Scientist: The target is the mRNA interferase MazF from Verrucomicrobiota.

Target sequence: MSLPLRQWDVVKVRINPGDRDEHPALVISADEVCASAPRVNVLYGRTRRPGQPVRPHQAVLNGAEGLDRATLFSCGHFYQVAPGAITGHHGSVGPVRRREIARKIIASYRFTF

Starting minibinder: HKSEALKILERLMKKLKSIKASGDYSKEALNQFKERLKKLAENSDPEMQQILKMAIQMILNMLKSKDKDDRKQIFEQILNFISIAAELFKD

A model of the two together, with the target as the first chain:
Amino acid sequence: MSLPLRQWDVVKVRINPGDRDEHPALVISADEVCASAPRVNVLYGRTRRPGQPVRPHQAVLNGAEGLDRATLFSCGHFYQVAPGAITGHHGSVGPVRRREIARKIIASYRFTF
Amino acid sequence: HKSEALKILERLMKKLKSIKASGDYSKEALNQFKERLKKLAENSDPEMQQILKMAIQMILNMLKSKDKDDRKQIFEQILNFISIAAELFKD
Repeated sequence: MSLPLRQWDVVKVRINPGDRDEHPALVISADEVCASAPRVNVLYGRTRRPGQPVRPHQAVLNGAEGLDRATLFSCGHFYQVAPGAITGHHGSVGPVRRREIARKIIASYRFTF
Repeated sequence: HKSEALKILERLMKKLKSIKASGDYSKEALNQFKERLKKLAENSDPEMQQILKMAIQMILNMLKSKDKDDRKQIFEQILNFISIAAELFKD
């Protein structure tokens, strides 16, 4: 039985139905949106390569969130996924990293709203 | 102990949830909510002021929309944003 989707969950996502690859993703939609909306906002993770610098708009998640490798998340690039595209659960982000990521998300905003 | 800023954002979250539940995204309702945010921002410290100004801009974007479904989607983005901002003030 799968758990309800919540903000700050680190999950596996298959974006396109024909896509063979699953990607780590960080849920940033509010719990209420996760519970009712046809799509939720996520940040995508990409494996951090050896020597790859961490840029100011990026956050690094790792085993603390249930990932098997260091993973970069770009805090200004939001993707919308259907909850049905979520194929698995890695873990969740702890309070200290939530604050760090939230700061980077807010700082990455420009007046495109 | 909760900061005053966190209490404000939690109250705002409760109001946003109430609006979502009612589904009332009329121009009248949105303008009333926007004006309340403006008043709150005038009495807030600079960090809270910035958060509230961003939310006001998102409401302005909702008011530009001709489509009620588009307003619903933008409103969900406001809810996401405020919940993220609340993390800045948690212990």

Colleague: All structures and binding effects here are computed predictions, not measurements.

Scientist: The first step is p.Lys17Met/p.Gln77Val/p.Leu88Gln in the binder. What happens?

Colleague: Lys17 forms a salt bridge with target Glu32, Gln77 grazes target Gln80, and Leu88 rests against target Ala102, Arg103 and Ile106. The modelled interface deteriorates sharply, so the starting design remains the incumbent. Met17 still touches Glu32 without pairing charges, Val77 has no steady partner, and Gln88 loses Ala102. Either the missing bridge or polarity at 88 could be responsible.

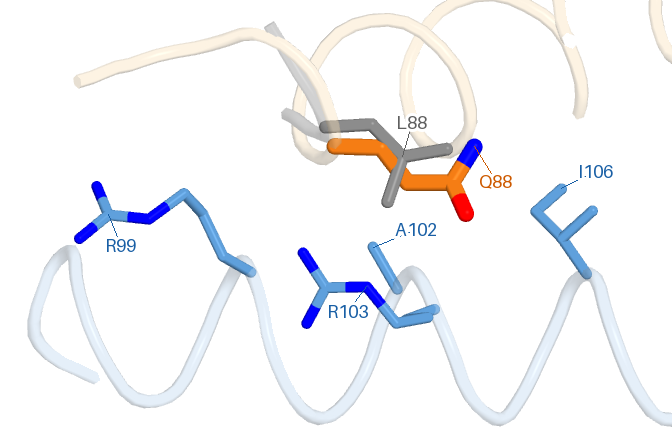
The p.Leu88Gln change, with the old side chain gray, the new one orange, and target Arg99, Ala102, Arg103 and Ile106 blue. These views use one predicted model apiece and draw its polar contacts as dashes; some don't hold up in repeat predictions, and the text doesn't count them.

Scientist: What about p.Gln73Met/p.Ser83Phe/p.Ile84Met, all in helix 4?

Colleague: Gln73 and Ser83 hydrogen-bond to target Gln80 and Gln7 respectively, while Ile84 nestles among target Trp8, Ala102, Ile105 and Ile106. This variant is predicted to bind far worse and is dropped. It cannot be placed reliably on the target, so crowding by the new side chains is only a guess.

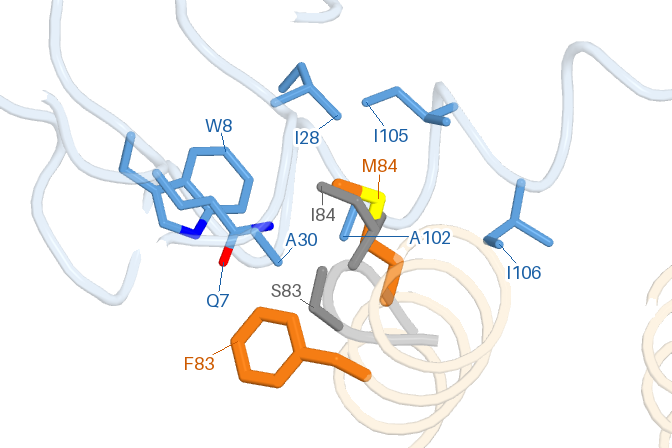
The p.Ile84Met/p.Ser83Phe changes beside target Gln7, Trp8, Ala102, Ile105 and Ile106.

Scientist: And p.Leu88Phe alone?

Colleague: Leu88, late in helix 4, meets target Ala102, Arg103 and Ile106. The replacement is inferior by the score. Phe88 loses Ala102, and binder Ile84 loses target Ile106, suggesting that the ring disturbs the local fit.

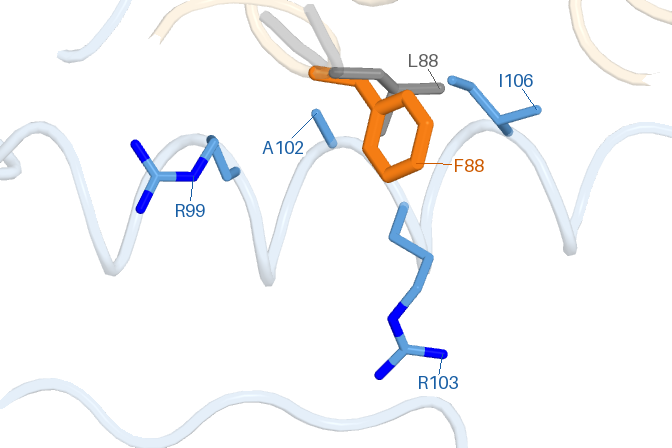
The p.Leu88Phe change beside target Ala102, Arg103 and Ile106.

Scientist: How does p.Glu76His fare?

Colleague: Glu76, in helix 4, lies against target Val33. The modelled interface improves, making this the incumbent. His76 reaches target Ala37 as well as Val33, and its ring probably suits that nonpolar patch better than a carboxylate does.

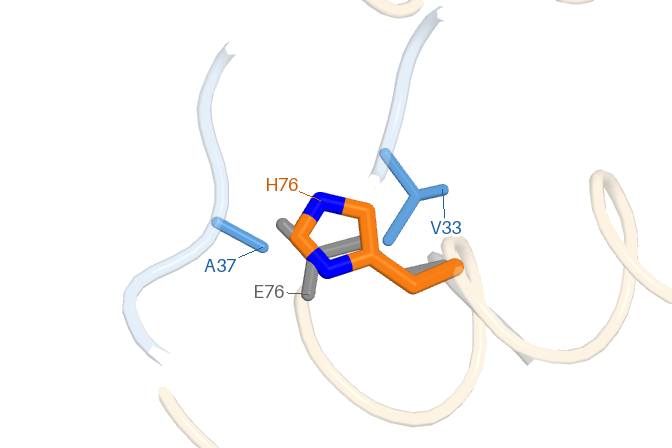
The p.Glu76His change with target Val33 and Ala37.

Scientist: With His76 in place, what does p.Leu79Tyr do?

Colleague: Leu79, a helical turn away, also touches target Val33. The change is computed to be unfavorable and is not kept. Tyr79 adds contact with target Ala30 and Glu32, including a hydrogen bond to the latter, so the contacts don't explain the decline.

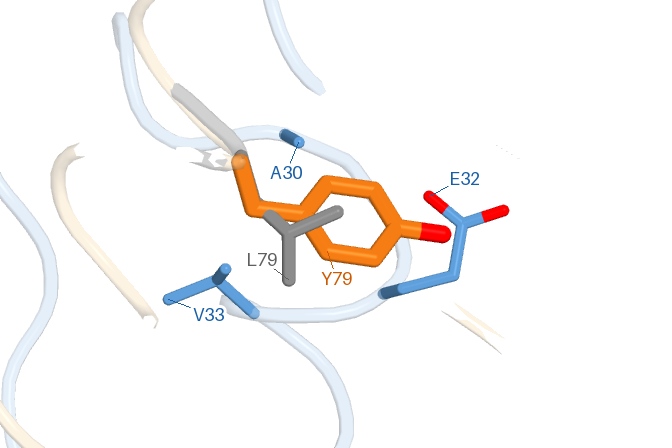
The p.Leu79Tyr change with target Ala30, Glu32 and Val33.

Scientist: What follows from p.Ile84Ser?

Colleague: Ile84 occupies the patch formed by target Trp8, Ala102, Ile105 and Ile106. The variant is predicted to bind far worse, with no trustworthy arrangement of the complex. Small, polar serine presumably leaves that hydrophobic surface poorly covered. Here the loss traces to position 84 alone.

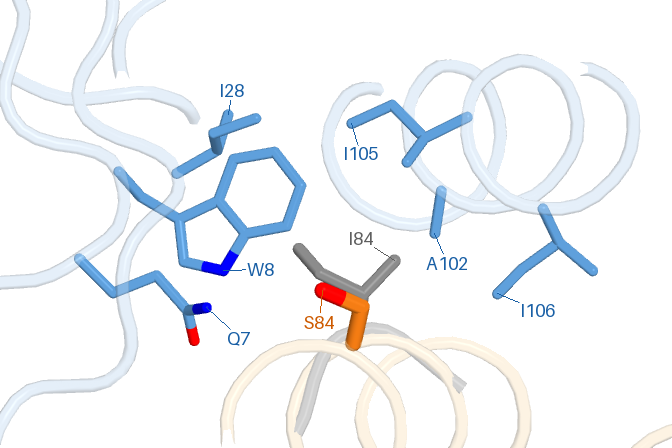
The p.Ile84Ser variant laid onto the incumbent's pose, near target Trp8, Ala102, Ile105 and Ile106.

Scientist: Consider p.Lys53Leu/p.Gln57Lys/p.Lys90Ser.

Colleague: In helix 3, Lys53 has no steady partner and Gln57 touches target Phe113. The backbone of loop residue Lys90 hydrogen-bonds to target Arg99. The result is about level by the score, so the incumbent stays. Leu53 remains unengaged, Lys57 adds a hydrogen bond to Phe113's backbone, and Ser90 only brushes Arg99. Gain and loss may cancel.

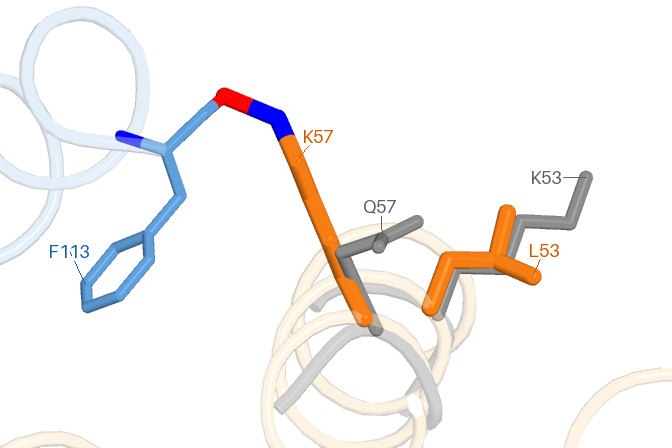
The p.Gln57Lys/p.Lys53Leu changes near target Phe113.

Scientist: What about p.Lys53Leu/p.Met54Ile/p.Gln73Phe?

Colleague: Lys53 lacks a lasting contact, its helix 3 neighbor Met54 leans on target Phe113, and Gln73 now just skims target Gln80. Predicted binding is essentially unchanged, and nothing is carried forward. Leu53 grazes Phe113, Ile54 adds target Tyr109, and Phe73 settles against Gln80. The extra packing brings no evident benefit.

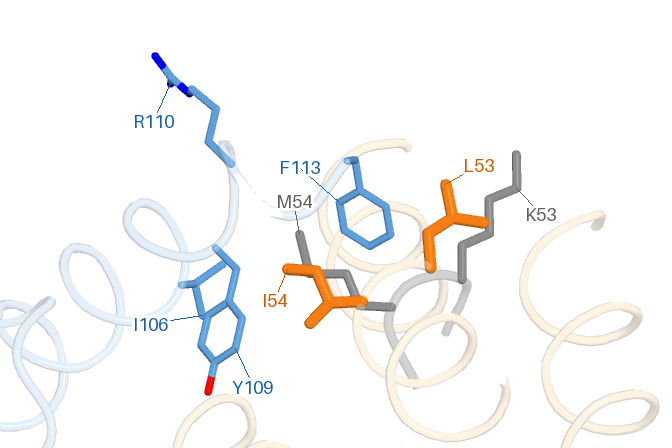
The p.Met54Ile/p.Lys53Leu changes with target Ile106, Tyr109, Arg110 and Phe113.

Scientist: And p.Gln73Lys by itself?

Colleague: Gln73 has only that glancing contact with target Gln80. The change is computed to be neutral, leaving the incumbent in place. Lys73 finds no steady partner, which suggests this position contributes little.

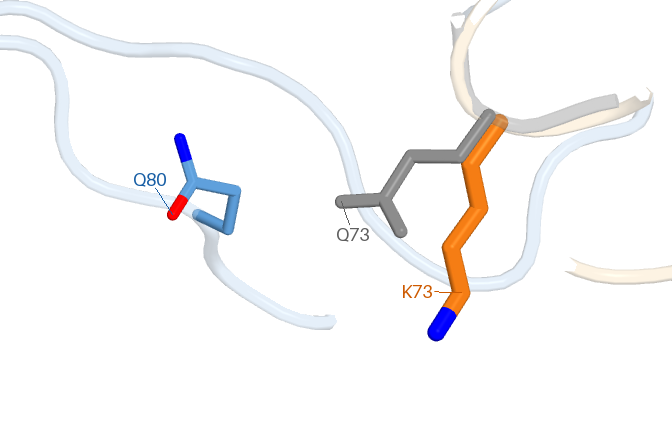
The p.Gln73Lys change near target Gln80.

Scientist: How does the step p.Lys2Arg/p.Gln50His/p.Met54Ile turn out?

Colleague: Lys2, in helix 1, has no stable target contact. In helix 3, Gln50 brushes target Arg110 and Met54 rests on target Phe113. The variant is superior by the score and becomes the incumbent. Arg2 stays unengaged, His50 grazes target Ile106 and Phe113, and Ile54 contacts target Tyr109, Phe111 and Phe113. Branched, nonpolar isoleucine plausibly suits this aromatic cluster, but it also appears in an earlier neutral step, and no change here is isolated.

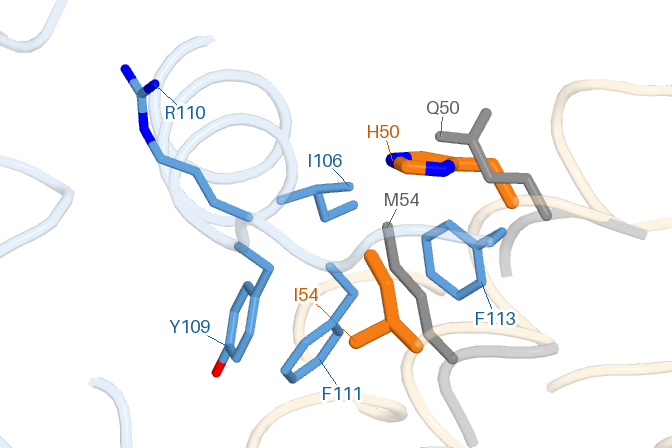
The p.Met54Ile/p.Gln50His changes with target Ile106, Tyr109, Arg110, Phe111 and Phe113.

Scientist: What does p.Leu88Phe do in this background?

Colleague: Leu88 again touches target Ala102, Arg103 and Ile106. This time the modelled interface holds about steady, and leucine is retained. Phe88 loses Ala102 but makes a backbone hydrogen bond to target Arg99. That may compensate, and binder Ile84 no longer has an Ile106 contact to lose. The ring's cost seems to depend on its surroundings.

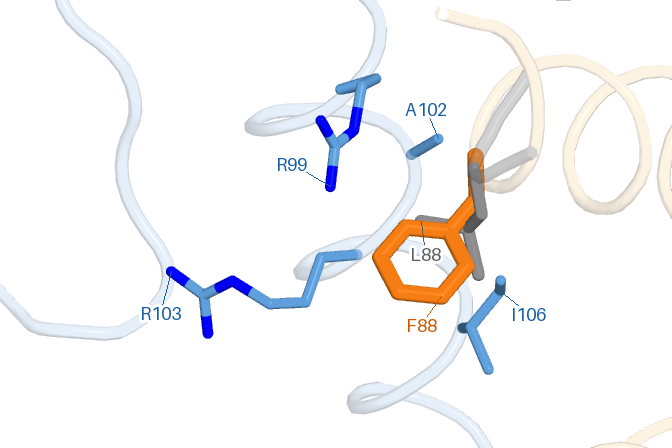
The p.Leu88Phe change with target Arg99, Ala102, Arg103 and Ile106.

Scientist: Take p.Gln73Phe/p.Glu87Ser/p.Asp91Asn.

Colleague: Gln73 skims target Gln80, Glu87 in helix 4 lies along target Trp8 and Arg98, and terminal Asp91 hardly reaches target Arg99. The variant is predicted to bind about equally, so the incumbent stands. Phe73 rests on Gln80, Ser87 hydrogen-bonds to Trp8 but gives up Arg98, and Asn91 stays marginal. These exchanges may balance out.

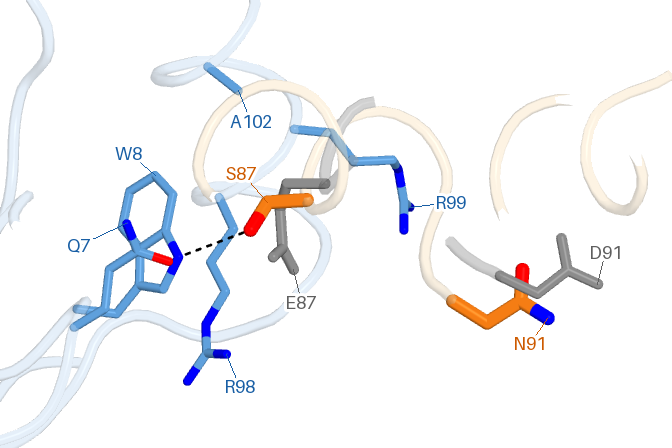
The p.Glu87Ser/p.Asp91Asn changes near target Trp8, Arg98 and Arg99.

Scientist: What about p.Met13Phe in helix 1?

Colleague: Met13 makes faint contact with target Glu32. The design is comparable by the score and is not adopted. Phe13 sits against target Ala30 and Glu32, but binder Ile84 loses target Trp8, perhaps offsetting the gain.

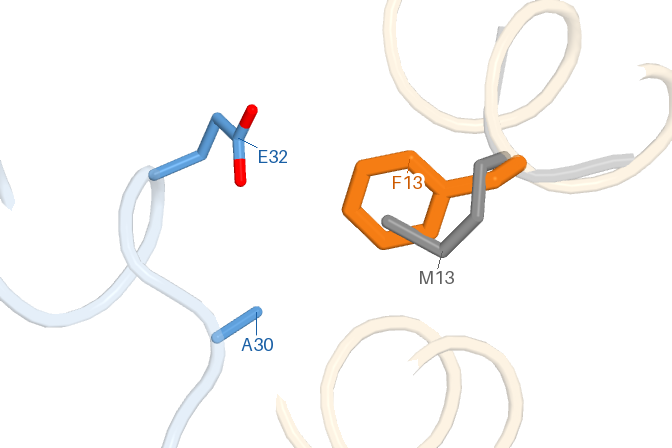
The p.Met13Phe change beside target Ala30 and Glu32.

Scientist: And p.Phe33Tyr in helix 2?

Colleague: Binder Phe33 has no steady contact with the target. The change is computed to be unfavorable and is discarded. Tyr33 has none either, while binder His76 loses target Ala37 and binder Gln77 gains a hydrogen bond to target Asn41. The effect looks indirect, possibly from the hydroxyl shifting the binder's own packing.

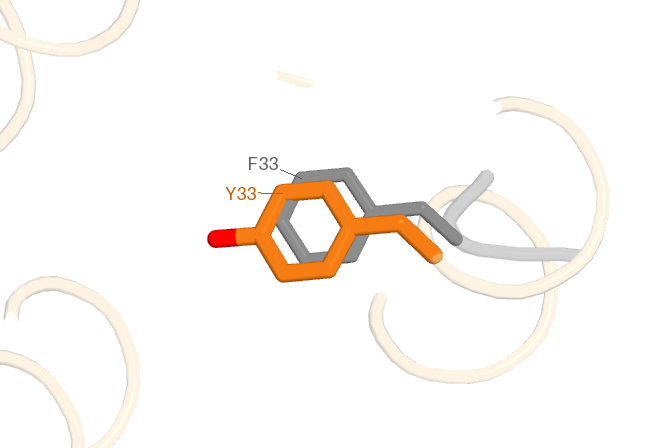
The p.Phe33Tyr change, with no target residue near enough to draw.

Scientist: How does p.Gln57Asn/p.Ala85Leu/p.Glu87Thr compare?

Colleague: Gln57 now touches target Phe111, Ala85 in helix 4 grazes target Ile106, and Glu87 meets target Trp8 and Arg98. The variant is far inferior by the score. Asn57 loses its contact, Leu85 presses on Ile106, and Thr87 adds target Ala102. Binder Leu88 loses both Ala102 and Ile106, so its new neighbors may displace it, though no single change can be blamed.

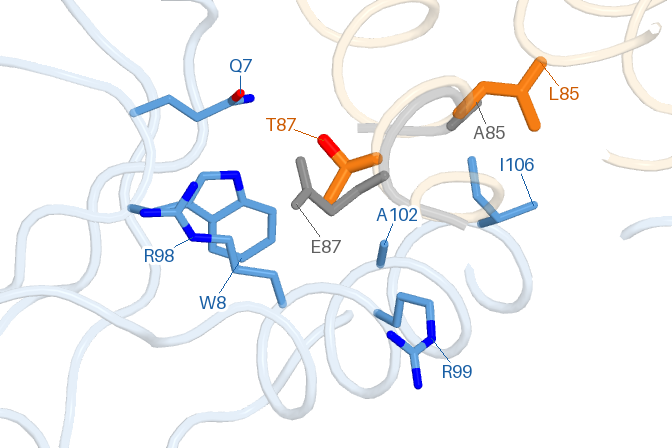
The p.Glu87Thr/p.Ala85Leu changes with target Trp8, Arg98, Ala102 and Ile106.

Scientist: What happens with p.Ile54Leu/p.Asn80Val/p.Ala85Trp?

Colleague: Ile54 contacts the target's aromatic cluster, Asn80 in helix 4 hydrogen-bonds to target Ser29 and the backbone of target Ala30, and Ala85 brushes target Ile106. The modelled interface deteriorates greatly, leaving no dependable pose to inspect. Valine's side chain cannot make those hydrogen bonds and tryptophan may be too bulky, but the causes cannot be separated.

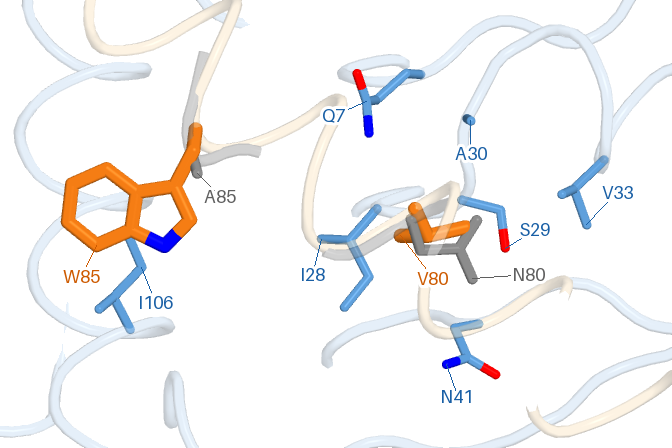
The p.Asn80Val/p.Ala85Trp changes laid onto the incumbent's pose, near target Ser29, Ala30 and Ile106.

Scientist: Which design is best overall?

Colleague: The incumbent carrying p.Lys2Arg/p.Gln50His/p.Met54Ile/p.Glu76His. It is predicted to bind far better than the start, with a confidently modelled interface.

Final sequence: HRSEALKILERLMKKLKSIKASGDYSKEALNQFKERLKKLAENSDPEMQHILKIAIQMILNMLKSKDKDDRKQIFHQILNFISIAAELFKD

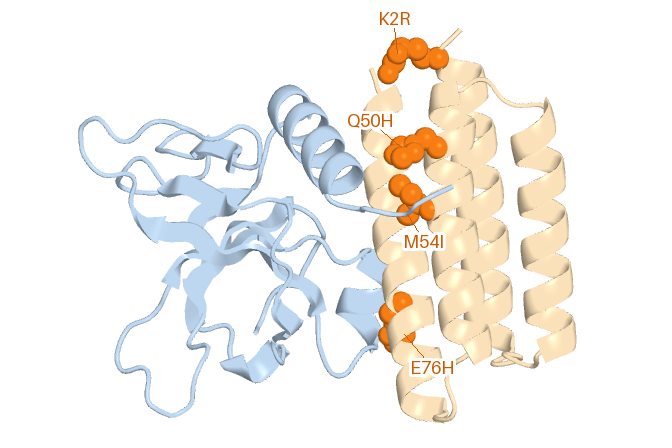
The whole final complex, with the target pale blue, the binder pale orange, and side chains differing from the start as orange spheres.

Scientist: So what does this target want from a binder?

Colleague: The predictions favor a hydrophobic face on helix 4: Ile84 against target Trp8, Ala102 and Ile105, Phe81 against target Ile106 and Tyr109, and Leu88 against target Ala102, Arg103 and Ile106. Near target Val33, they prefer histidine to glutamate at binder position 76 and leucine to tyrosine at 79. The best model also sets nonpolar Ile54 against target Tyr109, Phe111 and Phe113, and retains polar links from binder Asn80, Ser83 and Lys17 to target Ser29, Gln7 and Glu32 respectively, although their individual worth is untested.

In the binder, the predictions argue against serine at 84 and tyrosine at 33, and more tentatively against bulk at 85 or 88. Added contacts alone are a poor guide, since several variants gain them without any better predicted binding.